A binder for this site has to satisfy several kinds of chemistry at once. The target, a small secreted protein from the leotiomyceta fungi, presents positively charged side chains beside tyrosine rings, a hydrophobic leucine and phenylalanine, and a loop whose backbone offers hydrogen bonds.

The target sequence is: MRFSITSAVAVLAGLTTSASAFVMTTYSDIHCKDTVQDVNVWDSTCATWPKGFKSFKITTWGGTHQRAYFFAPGNCGNLFTAIGKGYVDSTTHDFELGGCYNFDNTAINAVASYSA

The starting design, a minibinder of 93 residues, is: NKEEERKKLLKELAEALKYFLSFFNEKDRKELKKIIEEALEEIKKVNKEEKKKVVQKLVAQMKKYKKRYDDKDDDFQDAAANAVHYLNQLANQ

Here is the predicted structure of the unmutated complex.
């Protein structure tokens, strides 16, 4: 059984931005089979993992216009160096909830999120 | 090495802010540039905890000005996010 206990704060779009998070399940393989963990990625933060993950599923939407930036190697450098990006909100359809995504066997070591 | 990293951060922040400002009309750009410059000067004078508060207020102002414009411009969204990203790094120095 996975526990994904987070203190999520629901906020209206445009009032605050630092309280929003999206949730994803990360996997060590490219087909979302070998679960690593459930993670919250808070808006205006950078999360890093030494070994990284190779696939993920979004399990909870973030705030309106919250955008994730995916990095290999494992730091949140210049956001234009991200190897992938997409809106992690329910209205933009860059991702589907529960869909499995990967970057062609490239391990992701860091994820940043901003709602600009 | 730390000094080199700090210089690189300031250079990247300056470039990010310049690019972000380029999306605004002349009036908004001048107003926002002044707000940014004043915030950056205050950051030099305050402790780390206060730096975070100054950055939070600056980011709110940047978003207020950006809301005057179309929020579906992908380059504008990335430019704003990148500028905020470097401001957060500065606040943690």
């Amino acid at each position: 059984m996975r526990f994904s206990i987070t203190s999520a704060v629901a906020v209206l779009a445009g009032l605050t931005t630092s309280a929003s998070a999206f949730v994803m399940t990360t996997y060590s393989d490219i087909h979302c089979k070998d679960t690593v963990q459930d993670v919250n990625v808070w808006d205006s933060t950078c999360a890093t993992w030494p070994k990284g993950f190779k696939s993920f599923k979004i399990t909870t939407w973030g705030g309106t216009h919250q955008r994730a930036y995916f990095f290999a190697p494992g730091n949140c450098g210049n956001l234009f160096t991200a190897i992938g990006k997409g809106y992690v909100d329910s209205t933009t359809h860059d991702f589907e909830l529960g869909g499995c995504y990967n970057f062609d066997n490239t391990a992701i070591n860091a994820v940043a999120s901003y709602s600009a | 090495n730390k000094e080199e990293e700090r210089k690189k951060l300031l250079k990247e922040l300056a470039e990010a802010l310049k690019y972000f400002l380029s999306f605004f009309n002349e009036k908004d750009r001048k107003e926002l540039k002044k707000i940014i410059e004043e915030a950056l000067e205050e950051i030099k004078k305050v402790n780390k905890e206060e730096k975070k508060k100054v950055v939070q207020k600056l980011v709110a102002q940047m978003k207020k000005y950006k809301k005057r414009y179309d929020d579906k411009d992908d380059d504008f969204q990335d430019a704003a996010a990148n500028a905020v990203h470097y401001l957060n790094q500065l606040a943690n120095q």

No experiments are involved here, and all structures and effects on binding are computational predictions.

The binder meets the target mainly through helix 4. Its D74 and D78 face target R67 and K85, its A81 and V84 lie against target Y114, and its N82, H85 and Y86 reach the target stretch from C76 to F80. Binder Y19, from helix 1, also touches target F80, while helix 3 meets the end of the target chain. Each variant is made from the working design, meaning the best so far, and is compared with it.

Does N to V at position 88 sacrifice binding strength?

No, predicted strength is about the same. Binder N88, on helix 4, only grazes target S44 and Y114, and valine keeps just a faint touch on S44. Trading an amide for a small hydrophobic group seems to matter little at this edge of the interface. The substitution is not kept.

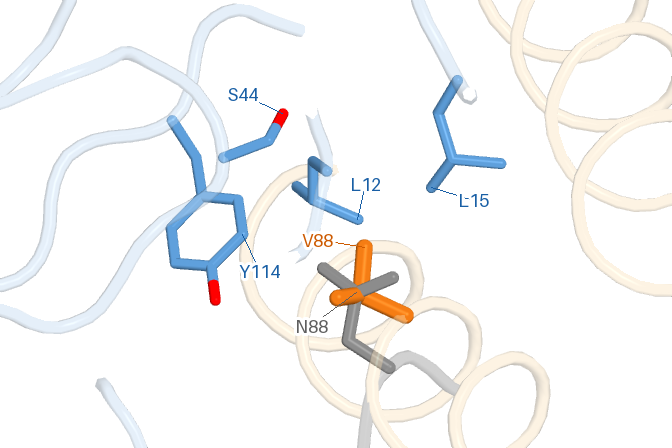
N to V at binder position 88, near target S44 and Y114, with the old side chain gray, the new one orange and target residues blue. Each close-up shows one of several predicted models, with close polar atoms joined by dashes; the text goes by what most predictions agree on, which may be fewer bonds.

Does N to I at position 82 favour or disfavour binding to the target?

It is predicted to disfavour binding. Binder N82, on helix 4, hydrogen bonds to the backbone of target L79 and rests against L79 and F80. Isoleucine might seem suited to these hydrophobic neighbours, but its side chain cannot make that bond. The variant has no reliable modelled placement, so this explanation is an inference, and N82 stays.

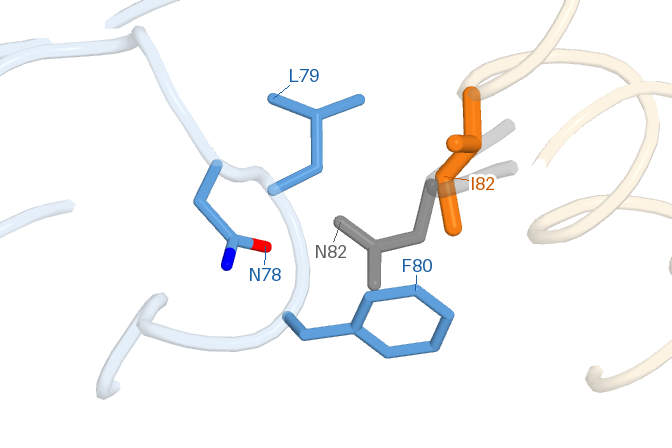
N to I at binder position 82, with target N78, L79 and F80.

In which direction does N to D at position 82 push binding?

Downward, in the prediction, and the new contacts are uncertain. Aspartate has nearly the shape of asparagine, but carries a negative charge and lacks the amide hydrogen bond donor. The result suggests that size alone is not enough beside the backbone of target L79. The working design is unchanged.

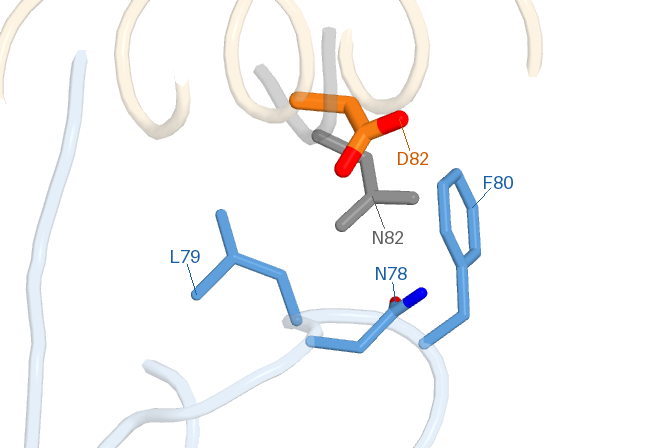
N to D at binder position 82, beside target N78, L79 and F80.

What happens to binding in the variant with N to L at position 82?

It is expected to go down, and leucine is dropped. Leucine suits a helix better than isoleucine and could in principle pack with target L79 and F80, yet no dependable bound arrangement emerges. Hydrophobic surface apparently does not repay the loss of the asparagine's hydrogen bond.

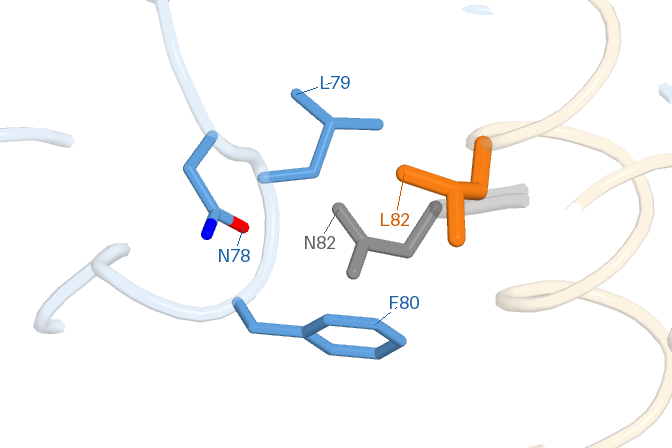
N to L at binder position 82, shown with target N78, L79 and F80.

Could N to W at position 82 weaken the interaction with the target?

Yes, it is predicted to weaken it, and the model cannot settle where the variant sits. Tryptophan can donate a hydrogen bond, but from a large, rigid ring that probably cannot reach the target L79 backbone as asparagine does. N82 stays, and the substitutions here together point to a need for a compact, neutral amide.

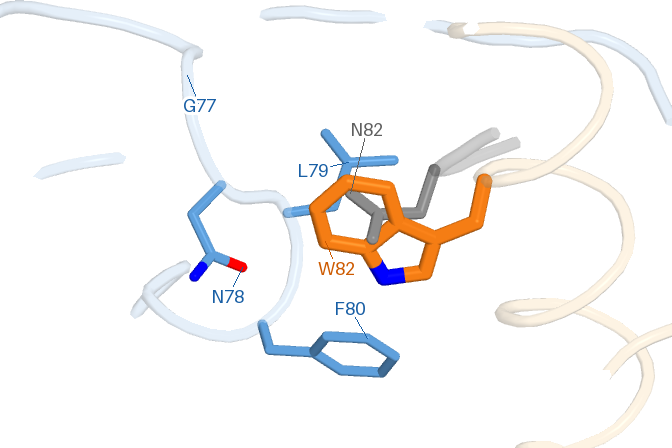
N to W at binder position 82, with target G77, N78, L79 and F80.

Assuming the variant with A to F at position 80 were built, would it beat the working design at binding?

Probably not; they are predicted to be about even. Binder A80, on helix 4, hardly reaches target A116, whereas phenylalanine packs against it. Elsewhere, binder N82 gains a hydrogen bond to target N78, binder Y86 shifts its bond to the backbone of that residue, and binder D71 loses contact with target H65. These changes bring no clear net benefit, so alanine remains.

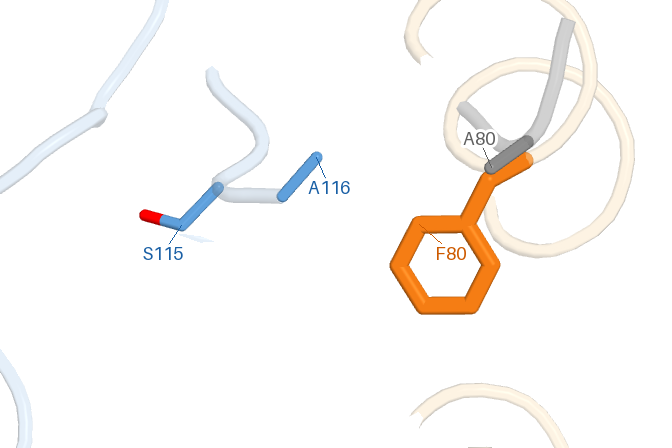
A to F at binder position 80, near target S115 and A116.

Does H to R at position 85 sacrifice binding strength?

Yes, and the predicted loss is large. Binder H85, on helix 4, hydrogen bonds to the backbone of target C76 and G77 and to target Y114, while nestling against C76, L79 and Y114. The arginine variant cannot be placed with confidence. A long, flexible, charged side chain probably cannot reproduce the way a compact imidazole ring combines polar bonds with packing. H85 is retained.

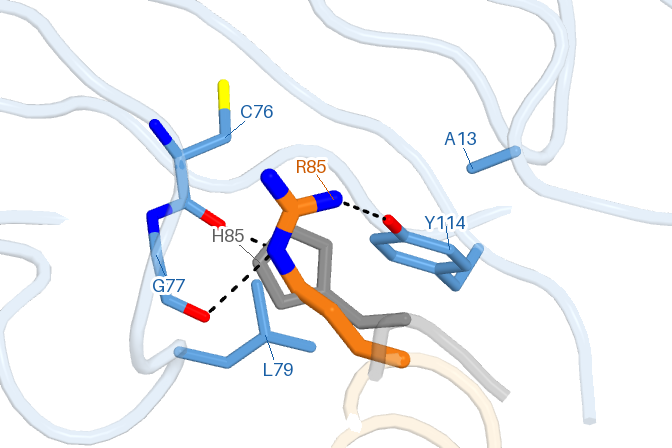
H to R at binder position 85, with target C76, G77, L79 and Y114.

Is binding favoured or disfavoured by H to W at position 85?

It is disfavoured in the prediction, with no trustworthy picture of the new contacts. Tryptophan keeps an aromatic ring and a hydrogen bond donor, but is bulkier than histidine and lacks its acceptor nitrogen. It may fit poorly between the target's C76 and G77 loop and Y114. The working design keeps histidine.

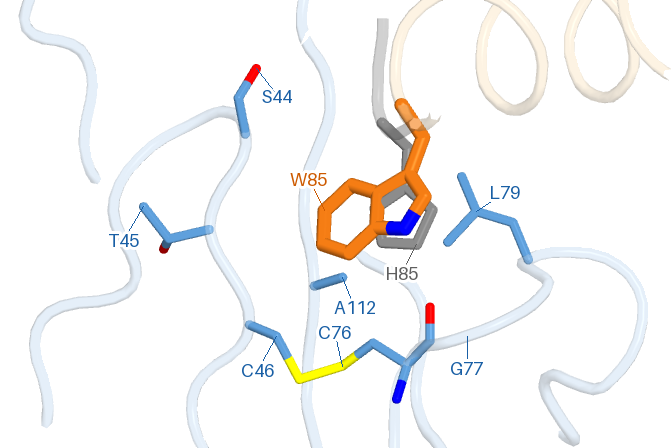
H to W at binder position 85, among target S44, C76, G77, L79 and A112.

In which direction does D to W at position 78 push binding?

Steeply downward, according to the prediction. Binder D78, on helix 4, forms salt bridges with target R67 and K85, hydrogen bonds to target Y69 and lies against target F80. Where tryptophan would sit is unresolved. The likely cost is the removal of a small carboxylate that complements both the positive charges and the tyrosine hydroxyl, perhaps with crowding as well. D78 stays.

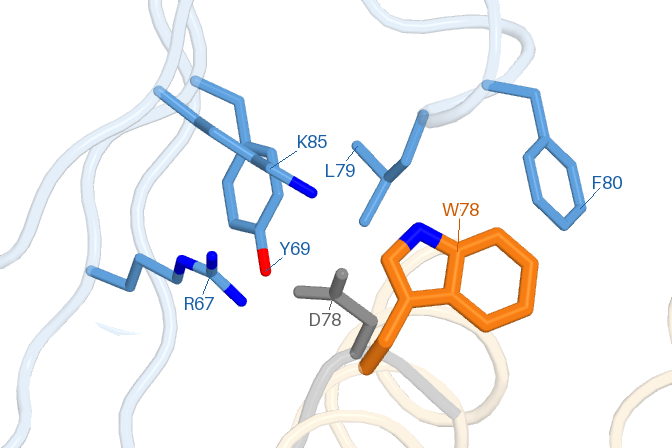
D to W at binder position 78, with target R67, Y69, F80 and K85.

What happens to binding with A to L at position 79?

It is predicted to fall, so alanine is kept. Binder A79, on helix 4, only brushes target F80. Leucine could conceivably extend that hydrophobic contact, but the variant yields no convincing bound structure. There may be too little room for it, although the faint original contact does not explain the result.

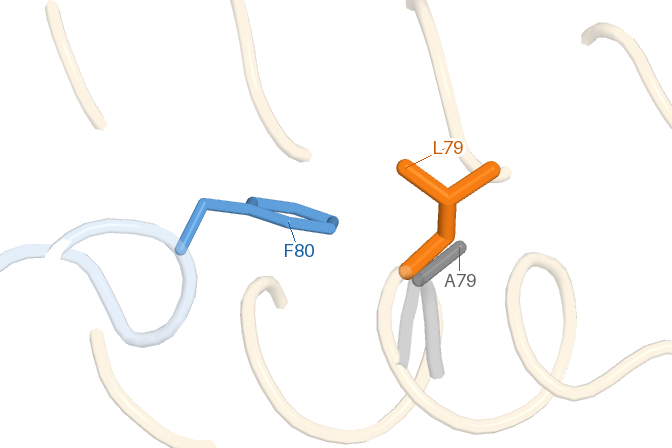
A to L at binder position 79, beside target F80.

Could K to E at position 72, together with H to L at position 85, weaken the interaction?

Yes, the pair is expected to weaken it, and neither substitution is carried forward. Binder K72 lies in a loop with no lasting target contact. Leucine at 85 is hydrophobic but cannot make the histidine's hydrogen bonds to target C76, G77 and Y114. That is a plausible cause, but the variant's placement is uncertain and the charge reversal at 72 is not tested separately.

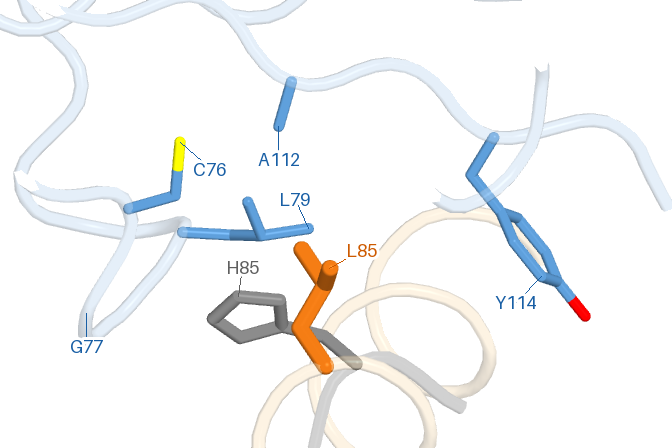
H to L at binder position 85, with target C76, G77, L79 and Y114.

If the variant with D to W at position 74 were built, would it bind better than the working design?

Probably not; it is predicted to fall short. Binder D74, near the start of helix 4, forms salt bridges with target R67 and K85. Tryptophan removes the charge and adds a large ring that may be hard to accommodate beside them. With no reliable structure for the variant, these effects cannot be separated. Aspartate stays.

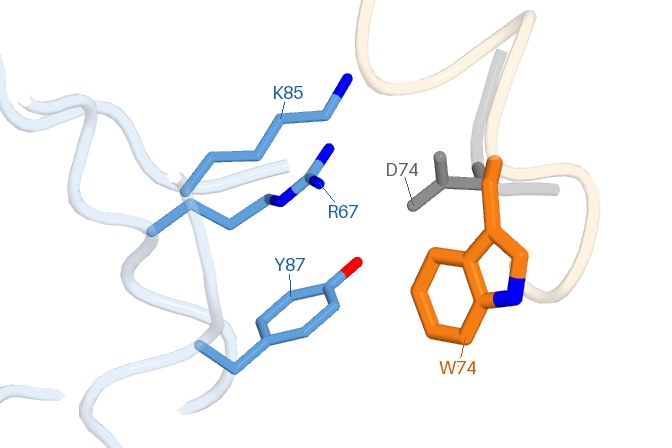
D to W at binder position 74, near target R67, K85 and Y87.

Does combining K to F at position 66 with D to Q at position 74 sacrifice binding strength?

No, computed strength is roughly preserved. On binder helix 3, phenylalanine keeps the lysine's packing against target A116 but loses its hydrogen bond to that backbone. Glutamine at 74 gives up the salt bridges and simply leans on target R67, while binder N82 gains a hydrogen bond to target N78. The charge at 74 thus seems dispensable in this combination, though the other changes may compensate. Neither substitution is adopted.

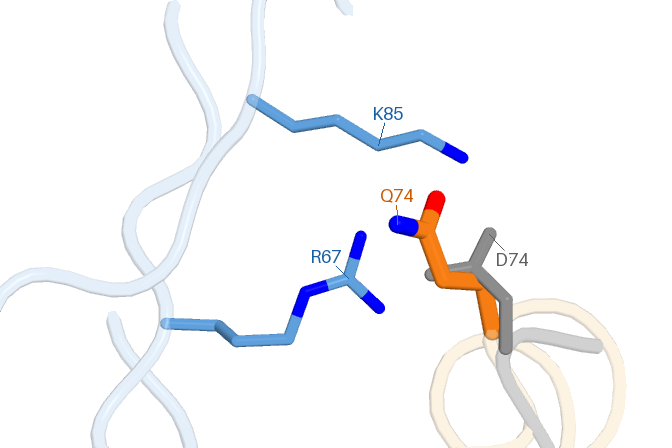
D to Q at binder position 74, with target R67 and K85.

Does Y to T at position 86 favour or disfavour binding?

It is predicted to favour binding, and this variant becomes the working design. Binder Y86, on helix 4, hydrogen bonds to target N78 and packs against it, whereas the shorter threonine makes no persistent target contact. Binder H85 also loses its bond to the backbone of target C76. Since these are all losses, the contacts do not explain the improvement.

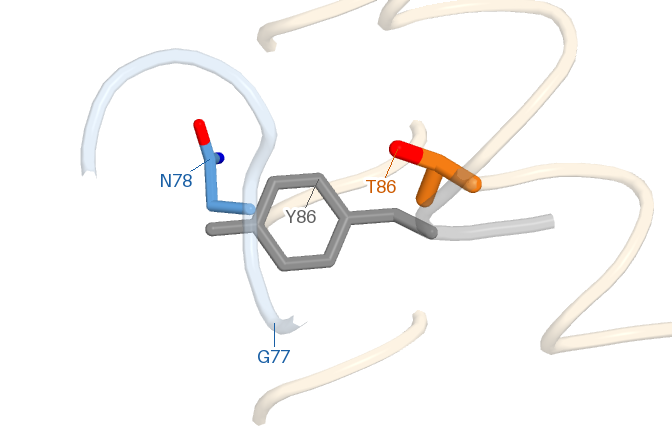
Y to T at binder position 86, beside target G77 and N78.

In which direction does Q to V at position 77 push binding?

Upward, in the prediction, and valine joins T86 in the working design. Before the substitution, binder Q77, on helix 4, hydrogen bonds to the backbone of target H65 and touches target Y87 and A116. Valine keeps only the packing with A116. Binder K66 also loses its hold on target A116, and binder D71 parts from target H65. A small nonpolar side chain may be cheaper to bury here than an amide, but the contacts alone do not account for the gain.

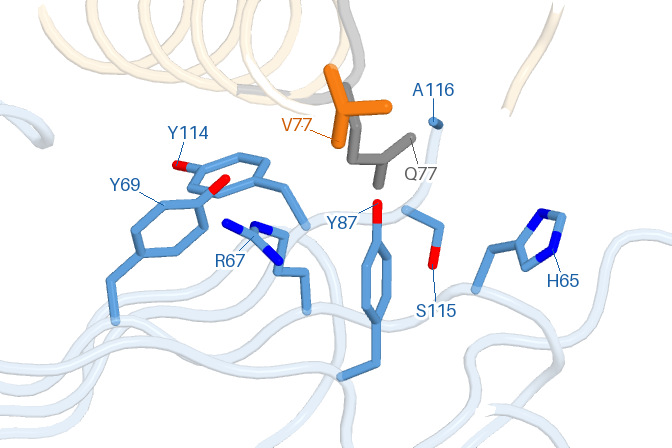
Q to V at binder position 77, among target H65, R67, Y87 and A116.

What happens to binding with K to Q at position 52 and A to L at position 81?

It is expected to go up, and both substitutions are carried forward. Binder position 52, on helix 3, has no stable target contact before or after. On helix 4, A81 touches target Y69 and Y114, and the larger leucine keeps these contacts while also reaching target R67 and A116.

Elsewhere, binder K63 gains a hydrogen bond to the backbone of target S115, and binder H85 again packs against target C76 and bonds to its backbone. Binder D74 loses a hydrogen bond to target Y87, and binder V77 leaves target A116. Fuller packing beside the tyrosines is a reasonable explanation, but neither substitution is tested alone, so the credit belongs to the pair.

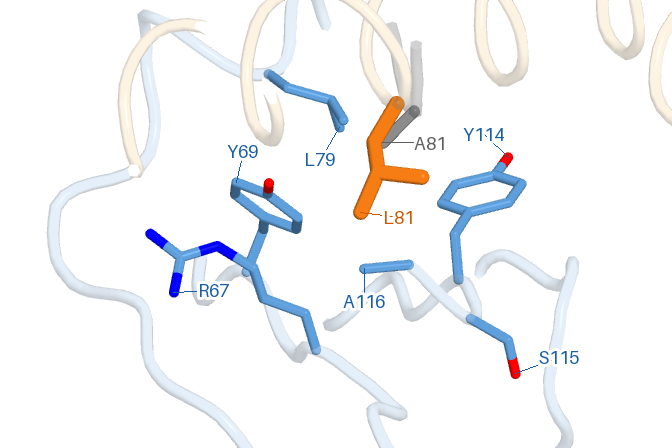
A to L at binder position 81, with target R67, Y69, Y114 and A116.

Could T to Y at position 86 weaken the interaction with the target?

Unlikely; it is predicted to strengthen it, and tyrosine returns to the working design. Where threonine has no regular partner, tyrosine packs against target N78 and hydrogen bonds to its backbone. Binder N82 also gains a bond to N78, binder D74 forms a salt bridge with target K85, and binder V77 settles against target R67. The opposite substitution helps in the starting design, so the preference here may depend on the intervening changes at 52, 77 and 81.

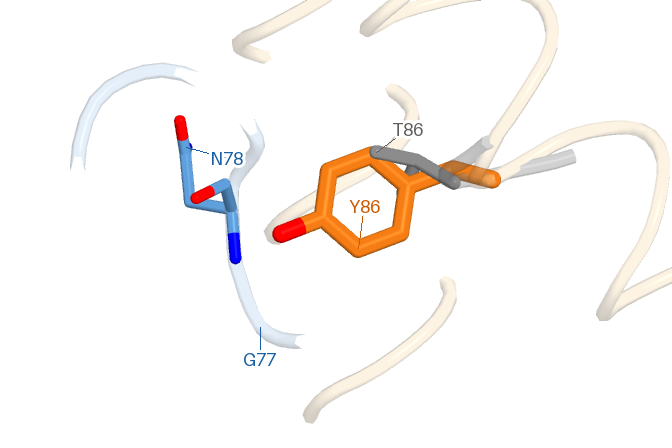
T to Y at binder position 86, beside target G77 and N78.

This last variant is the best overall, with far better predicted binding than the start and a confidently modelled interface. It carries K to Q at position 52, Q to V at position 77 and A to L at position 81.

Its sequence is: NKEEERKKLLKELAEALKYFLSFFNEKDRKELKKIIEEALEEIKKVNKEEKQKVVQKLVAQMKKYKKRYDDKDDDFVDAALNAVHYLNQLANQ

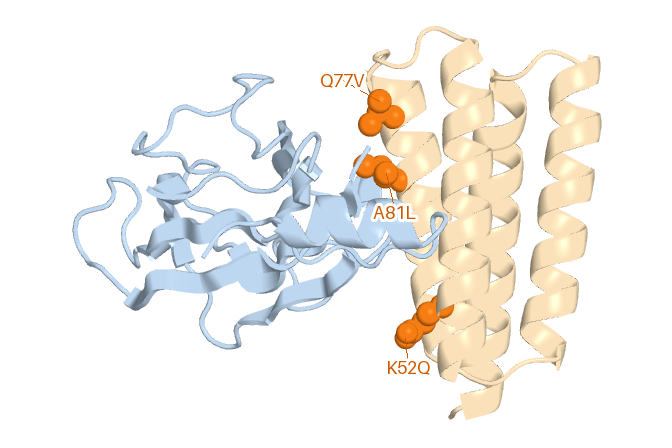
The whole final complex, with the target pale blue, the binder pale orange and the side chains that differ from the start as orange spheres.

What does this target want from a binder?

The predictions favour a helix anchored by D78, N82 and H85: a carboxylate for target R67, K85 and Y69, a small amide for the target L79 backbone, and an imidazole between target Y114 and the loop at C76 and G77. Around these anchors they favour valine at binder position 77 and, as tested alongside Q52, leucine at 81 against the target's tyrosines. With those in place, tyrosine is preferred to threonine at 86, beside target N78. Binder D74 complements the positive patch, although glutamine is tolerated there together with F66.

The predictions argue against tryptophan at binder position 74, leucine at 79, and every replacement tried at 78, 82 and 85, above all tryptophan at 78 and arginine at 85. They favour adding hydrophobic packing only where it leaves those polar anchors intact.